Our target was a flavoprotein domain-containing protein from Lactobacillaceae: MKRILLAGAMDATSQTFVRQLSENNQLQLTVYTPSAVTLPQTVTALTEETLDEGGLTAAMMDQDIVVALIPTIKLANTVTTLITAAQATGTSQVIVSRTDDIVELPGQIRDARRRLMTAHLNFDLVDGLAGVSTLLAVNPAPTAVFDPETSFPIEQMMS

We started from this 64-residue minibinder: MRELFAKFRRIARERGFSSRMSTKIKFAFIKKIYREGKSLNFDEMVEEFEKFVDEVEEELAKQQ

Backbone model:
Amino acid sequence: MKRILLAGAMDATSQTFVRQLSENNQLQLTVYTPSAVTLPQTVTALTEETLDEGGLTAAMMDQDIVVALIPTIKLANTVTTLITAAQATGTSQVIVSRTDDIVELPGQIRDARRRLMTAHLNFDLVDGLAGVSTLLAVNPAPTAVFDPETSFPIEQMMS
Amino acid sequence: MRELFAKFRRIARERGFSSRMSTKIKFAFIKKIYREGKSLNFDEMVEEFEKFVDEVEEELAKQQ
């Protein structure tokens, strides 16, 4: 059983994507979203009007893969928040999906990539849900890229 | 961290909560601890989680 979190604003297309993923009984799906959603009972919905670092960190706990749905205009800043949350929870894989095709903000994309590269975490930046689908097909196991000896001990994280 | 989350999951399951409800309970608890800024060790976190689950059970009983 692979636990997957989808975080971000959701529209009809992303809800359809979640419904299709939920048909795979090898997946346990959670969504963390400010949007009103209609999803199968097998999908856990964590709904808040405003998504923040604390809520994202809480939602990312005990997840094998995190898929973040981020509009380009907010890309770099949201990636910073994701990195902080992933470090705090020890998340093994994060997929950042741009939810639009805006090309007029190359600085956002460049800055987001740079921040992901310097974080030394297993992050991917993709375009749209097709990119997410491709990565989920090739990553069947939640293999941590962290050295187990350098994983965050609970006592140090709680101190 | 994964050992603590697995312990939380086991506790919620032993109390009879579904996987869906267990996820919601863990989410609410971690948000509370995050906002309070407490520094707790493993045993203290488990104790606080069990108290939180007791509160959830009491609240659910009121809704009947």

Let's look at the site. Helix 2 of the binder laid F27 among target Y32, L46, E48, G55, A58 and A59, with K31 and Y34 reaching the target's acidic E48 and E53. Helix 1 met a target loop carrying M61 and D62, near positively charged R3. All the structures were computed, and the verdicts came from predictions, not affinity measurements. Each mutant was compared with the template, the best design up to that point.

## Mutant 1: F27→I/F42→V

In summary, F27→I/F42→V was a large predicted setback. No reliable pose emerged, so there were no new contacts to inspect. Binder F42 had made no steady target contact, which points to the lost F27 ring, although F42 could have supported the fold.

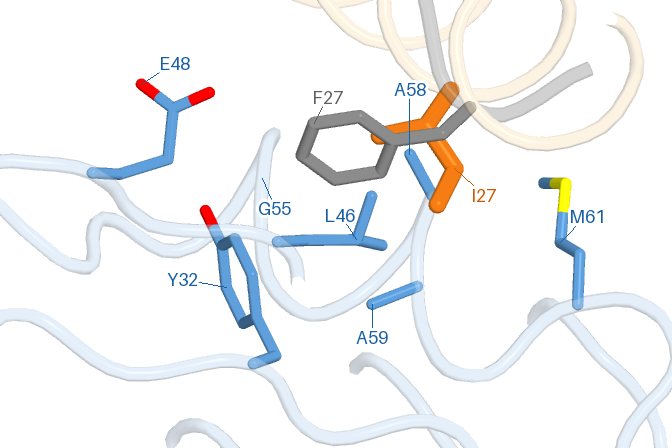
F27→I near target Y32, L46 and A58, with the old side chain gray, the new one orange and target residues blue. Dashes in these pictures mark polar contacts in a single prediction; the discussion ignores those that don't recur across predictions.

## Mutant 2: F5→G

Note that F5→G was expected to strengthen the complex greatly. The phenylalanine had rested against target M61 and D62, which glycine hardly reached. The pose shifted and binder R2 gained a salt bridge to target D64, though binder K26 approached the like-charged target R3. Perhaps the ring had obstructed a better fit. This became the template.

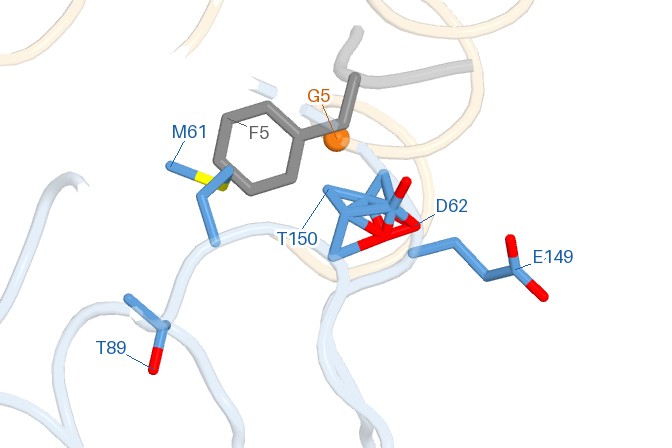
F5→G beside target M61 and D62.

## Mutant 3: R2→W/R20→Y

With R2→W/R20→Y, predicted binding went down sharply. Tryptophan gave up the salt bridge to target D64 and only grazed T89, while tyrosine settled against target T44 in a shifted pose. The lost charge pair was a plausible cause, though not an isolated one.

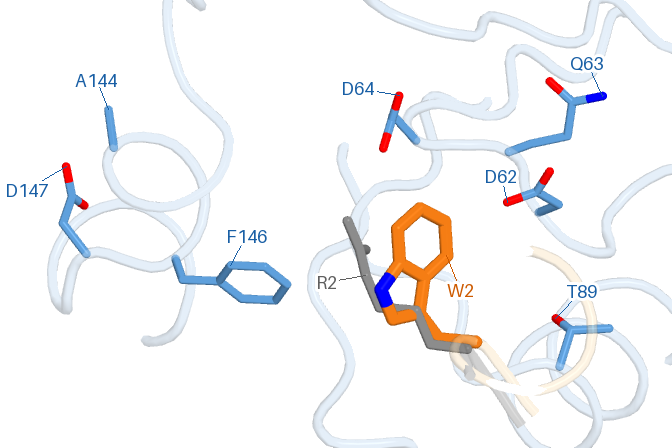
R2→W near target D62, D64 and T89.

## Mutant 4: A28→I

So here's the deal with A28→I: it was predicted to bind about the same. Neither residue held a steady target contact, and although the pose moved, the extra bulk brought no evident benefit. We kept the template.

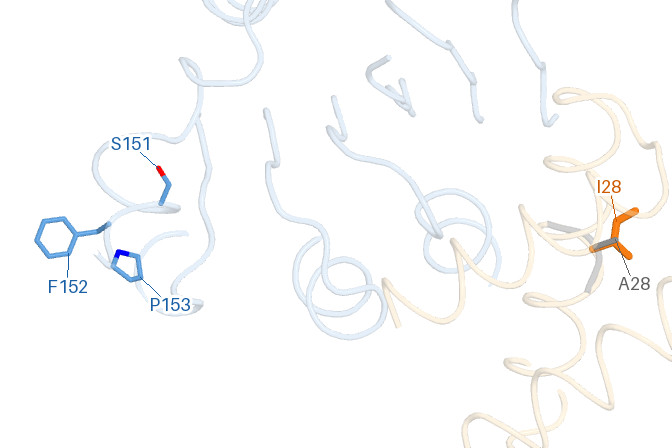
A28→I with target S151, F152 and P153.

## Mutant 5: S19→D/K26→I

For S19→D/K26→I, the computed verdict was an improved binder. Serine had only brushed target Q28, whereas aspartate formed a salt bridge with target R3. Isoleucine traded the lysine's salt bridge to target D62 for contact with greasy M61, and removed a positive charge near R3. As the pose shifted, binder F8 also reached M61, and binder R2 made a backbone hydrogen bond with target T89. Either mutation could have helped, and both entered the template.

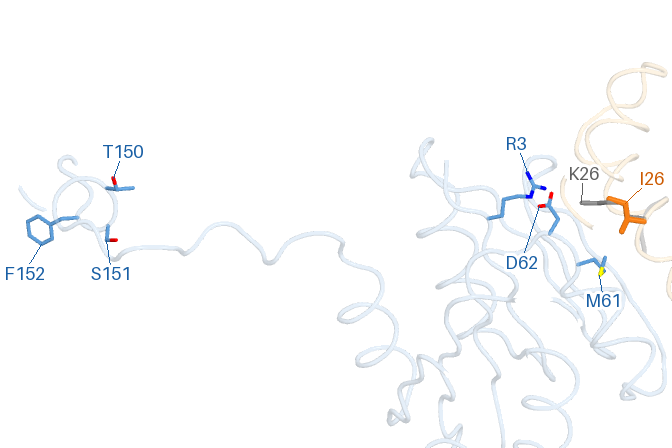
K26→I near target R3, M61 and D62.

## Mutant 6: M1→S/A6→K

M1→S/A6→K amounted to a predicted improvement. Methionine had leaned on target A88 and T89; serine instead made a backbone-to-backbone hydrogen bond with A88. Binder position 6 only skimmed target D62 before and after. A better-seated chain end might explain the gain, but the mutations weren't separated. Both were carried forward.

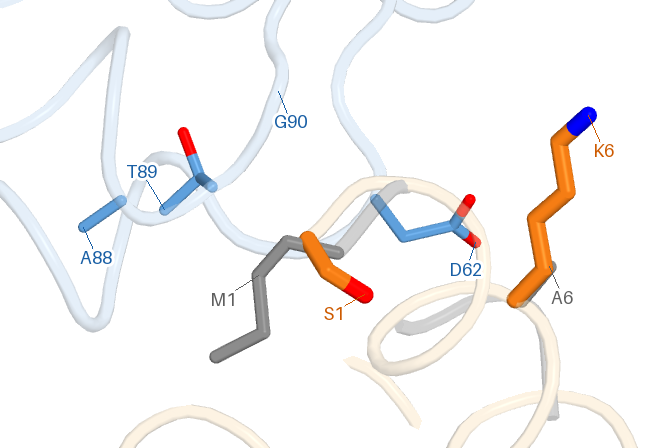
M1→S/A6→K near target D62, A88, T89 and G90.

## Mutant 7: G5→R/R20→T

G5→R/R20→T was expected to weaken the complex severely. R5 did contact target M61, D62 and the Q63 backbone, but the pose moved, breaking the S1 bond to target A88 and the R2 salt bridge to D62. Threonine exchanged hydrogen bonds to the target's Q41 and V43 backbone for one to T44. As with phenylalanine, bulk at position 5 may have displaced helix 1.

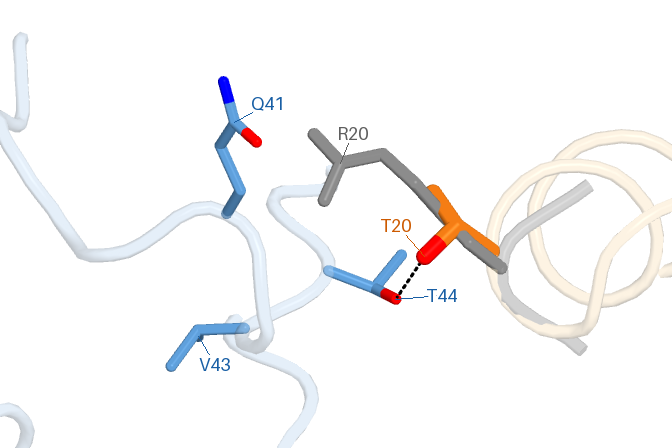
R20→T beside target Q41, V43 and T44.

## Mutant 8: F27→L/Y34→F

When we made F27→L/Y34→F, modelled binding fell steeply. Leucine kept much of the ring's hydrophobic footing but lost target E48 and G55. F34, lacking a hydroxyl, could no longer hydrogen-bond to target E53. Binder R2 also lost its salt bridge to target D62, so the disturbance reached across the site.

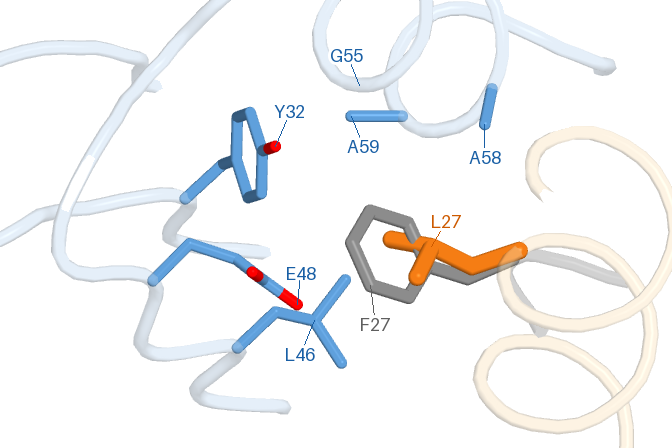
F27→L among target Y32, L46, E48, G55, A58 and A59.

## Mutant 9: R13→M/Q64→N

And R13→M/Q64→N? It was predicted to bind about as well as the template, which we kept. Neither binder position engaged the target steadily, before or after. A new hydrogen bond from binder Y34 to target T57 made no evident difference.

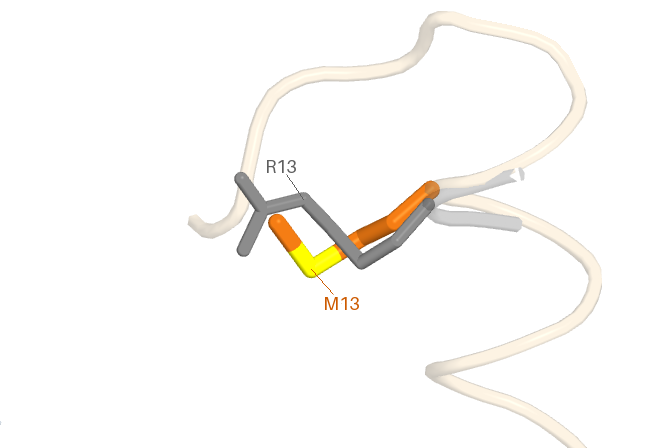
R13→M, with no target residue close enough to draw.

## Mutant 10: R2→S/T23→A

The computed verdict on R2→S/T23→A was a badly impaired binder. Serine preserved the backbone bond to target T89 but surrendered both salt bridges, to D62 and D64. Alanine nearly lost touch with target T44. That acidic loop seemed to want a long, positive side chain, though either loss could have mattered.

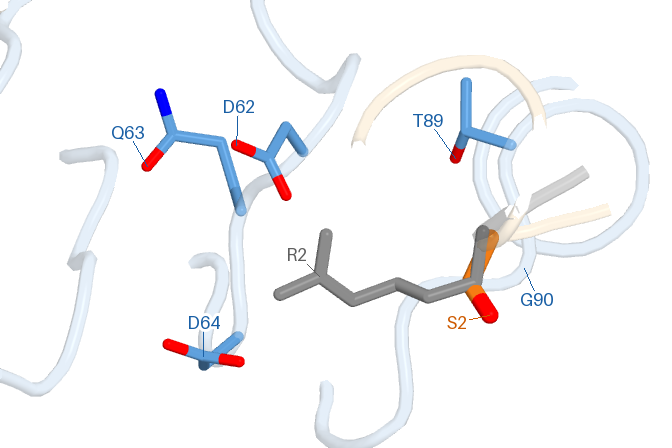
R2→S near target D62, D64, T89 and G90.

## Mutant 11: F27→Y/K31→W

F27→Y/K31→W came out as a predicted setback. Tyrosine retained the ring's contacts, reached target M158 and hydrogen-bonded to E48. Tryptophan touched target G55 and M158 but gave up the lysine's salt bridge to E48, and binder R2 lost its own to D62. The added contacts apparently couldn't replace those charge pairs.

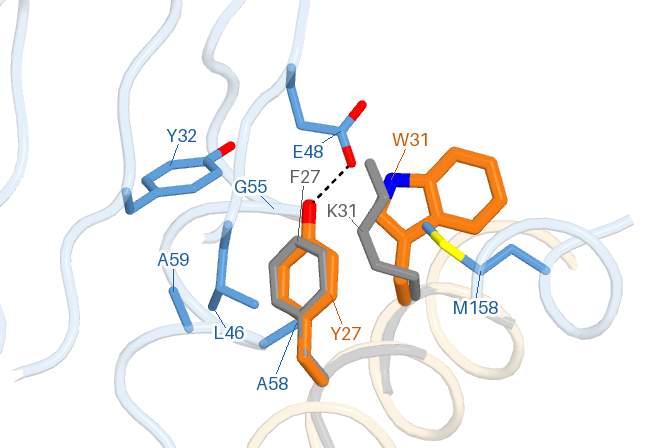
F27→Y/K31→W near target Y32, E48, G55 and M158, with the old binder laid onto the new pose.

## Mutant 12: R20→Q/I30→V

Notice that R20→Q/I30→V was expected to leave binding essentially unchanged. In a shifted pose, glutamine still hydrogen-bonded to the target backbone, now at Q41 and T42. Valine kept target A58 and M61 and added T57. Both seemed to preserve their predecessors' roles, suggesting that binder position 20 could manage without a charge. The template stayed.

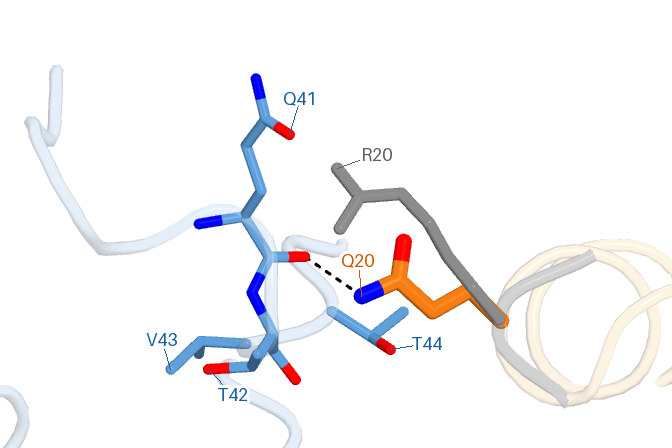
R20→Q beside target Q41, T42, V43 and T44.

## Mutant 13: R2→L/T23→R

With R2→L/T23→R, predicted binding dropped a long way. Leucine lost the salt bridges to target D62 and D64. R23 reached beyond target T44 to the M61 and D62 backbone, but brought its positive charge close to target R3. The pose shifted, binder D19 lost its salt bridge to R3, and binder L4 and F8 left M61. Both mutations plausibly upset the charge pairing.

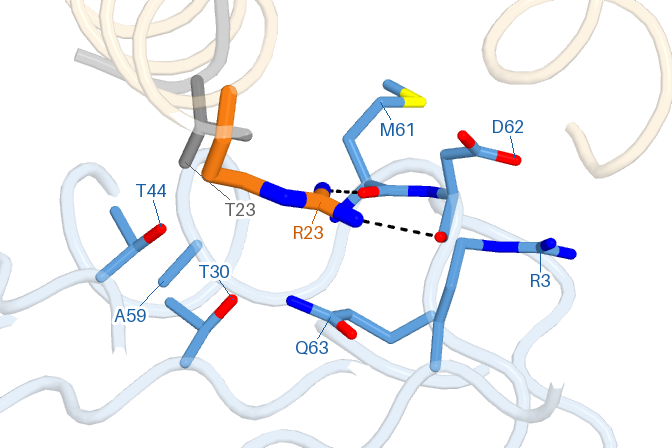
T23→R near target R3, T44, M61 and D62.

## Mutant 14: R9→D/I26→F

Here's how R9→D/I26→F fared: it was predicted to bind far worse. Arginine had paired with target D62 despite lying near R3; aspartate put a negative charge beside D62 instead. F26 lost the isoleucine's contact with target M61, and binder R2 lost its salt bridge to D62. Repulsion and poorer packing were both candidate causes.

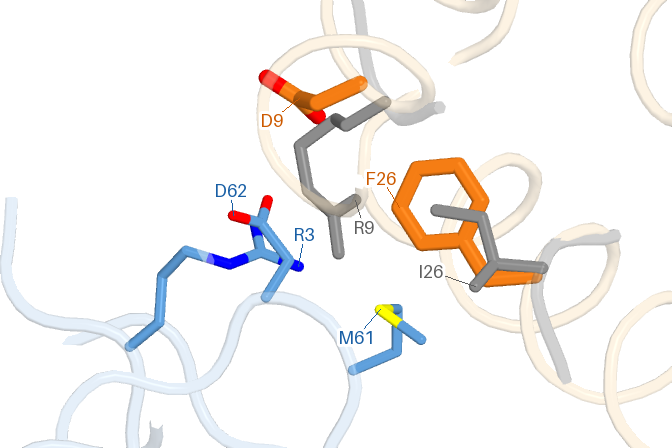
R9→D/I26→F near target R3, M61 and D62.

## Mutant 15: R9→Q/T23→S

For R9→Q/T23→S, the modelled verdict was a greatly impaired binder. Glutamine made no salt bridge to target D62, and binder R2 lost its bridge there too. Serine, a methyl group smaller than threonine, scarcely met target T44. Even without repulsion, giving up R9 looked costly, although position 23 may have shared the blame.

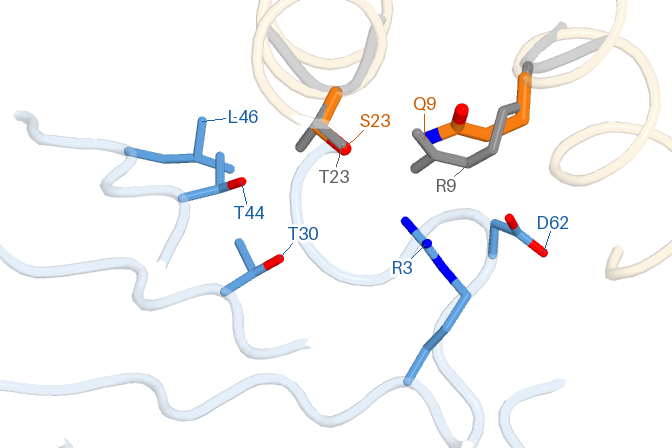
R9→Q/T23→S near target R3, T44 and D62.

## Mutant 16: F27→A/Y34→F

In short, F27→A/Y34→F was a predicted setback. Alanine kept only target L46 and A58, and F34 again lacked the hydrogen bond to target E53. Curiously, the drop was smaller than with leucine at position 27 and the same Y34→F. The contacts didn't explain that ordering.

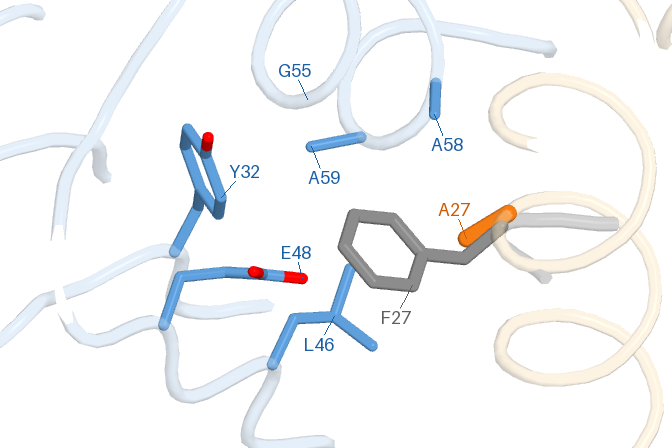
F27→A among target Y32, L46, A58 and A59.

## What the target wants

The best design was mutant 6, carrying M1→S/F5→G/A6→K/S19→D/K26→I. It had a confidently modelled interface and was predicted to bind far better than the start.

Its sequence was: SRELGKKFRRIARERGFSDRMSTKIIFAFIKKIYREGKSLNFDEMVEEFEKFVDEVEEELAKQQ

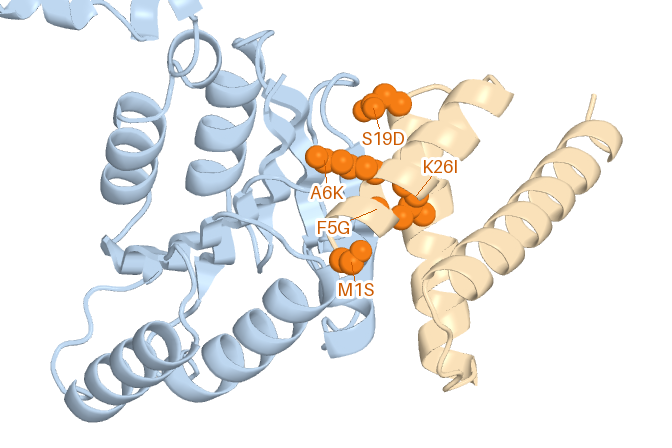
The final complex, with the target pale blue, the binder pale orange and side chains that differ from the start as orange spheres.

So what did the predictions favor? On the binder's first helix, they favored arginines at 2 and 9 for target D62 and D64, with S1 bonded to the target's A88 backbone. Glycine at 5 was the only gain traced to a single mutation; the other preferences were inferred from pairs.

On the second helix, they favored F27 against target Y32, L46, A58 and A59, and branched hydrophobic residues at 26 and 30 beside target M61. Around these sat D19 for target R3, T23 for T44, K31 for E48 and the Y34 hydroxyl for E53. Position 20 suited a long hydrogen-bond donor, arginine or glutamine.

The predictions argued against bulk at binder position 5, against replacing R2, R9 or F27, and against positive charge at 23 or 26, near target R3.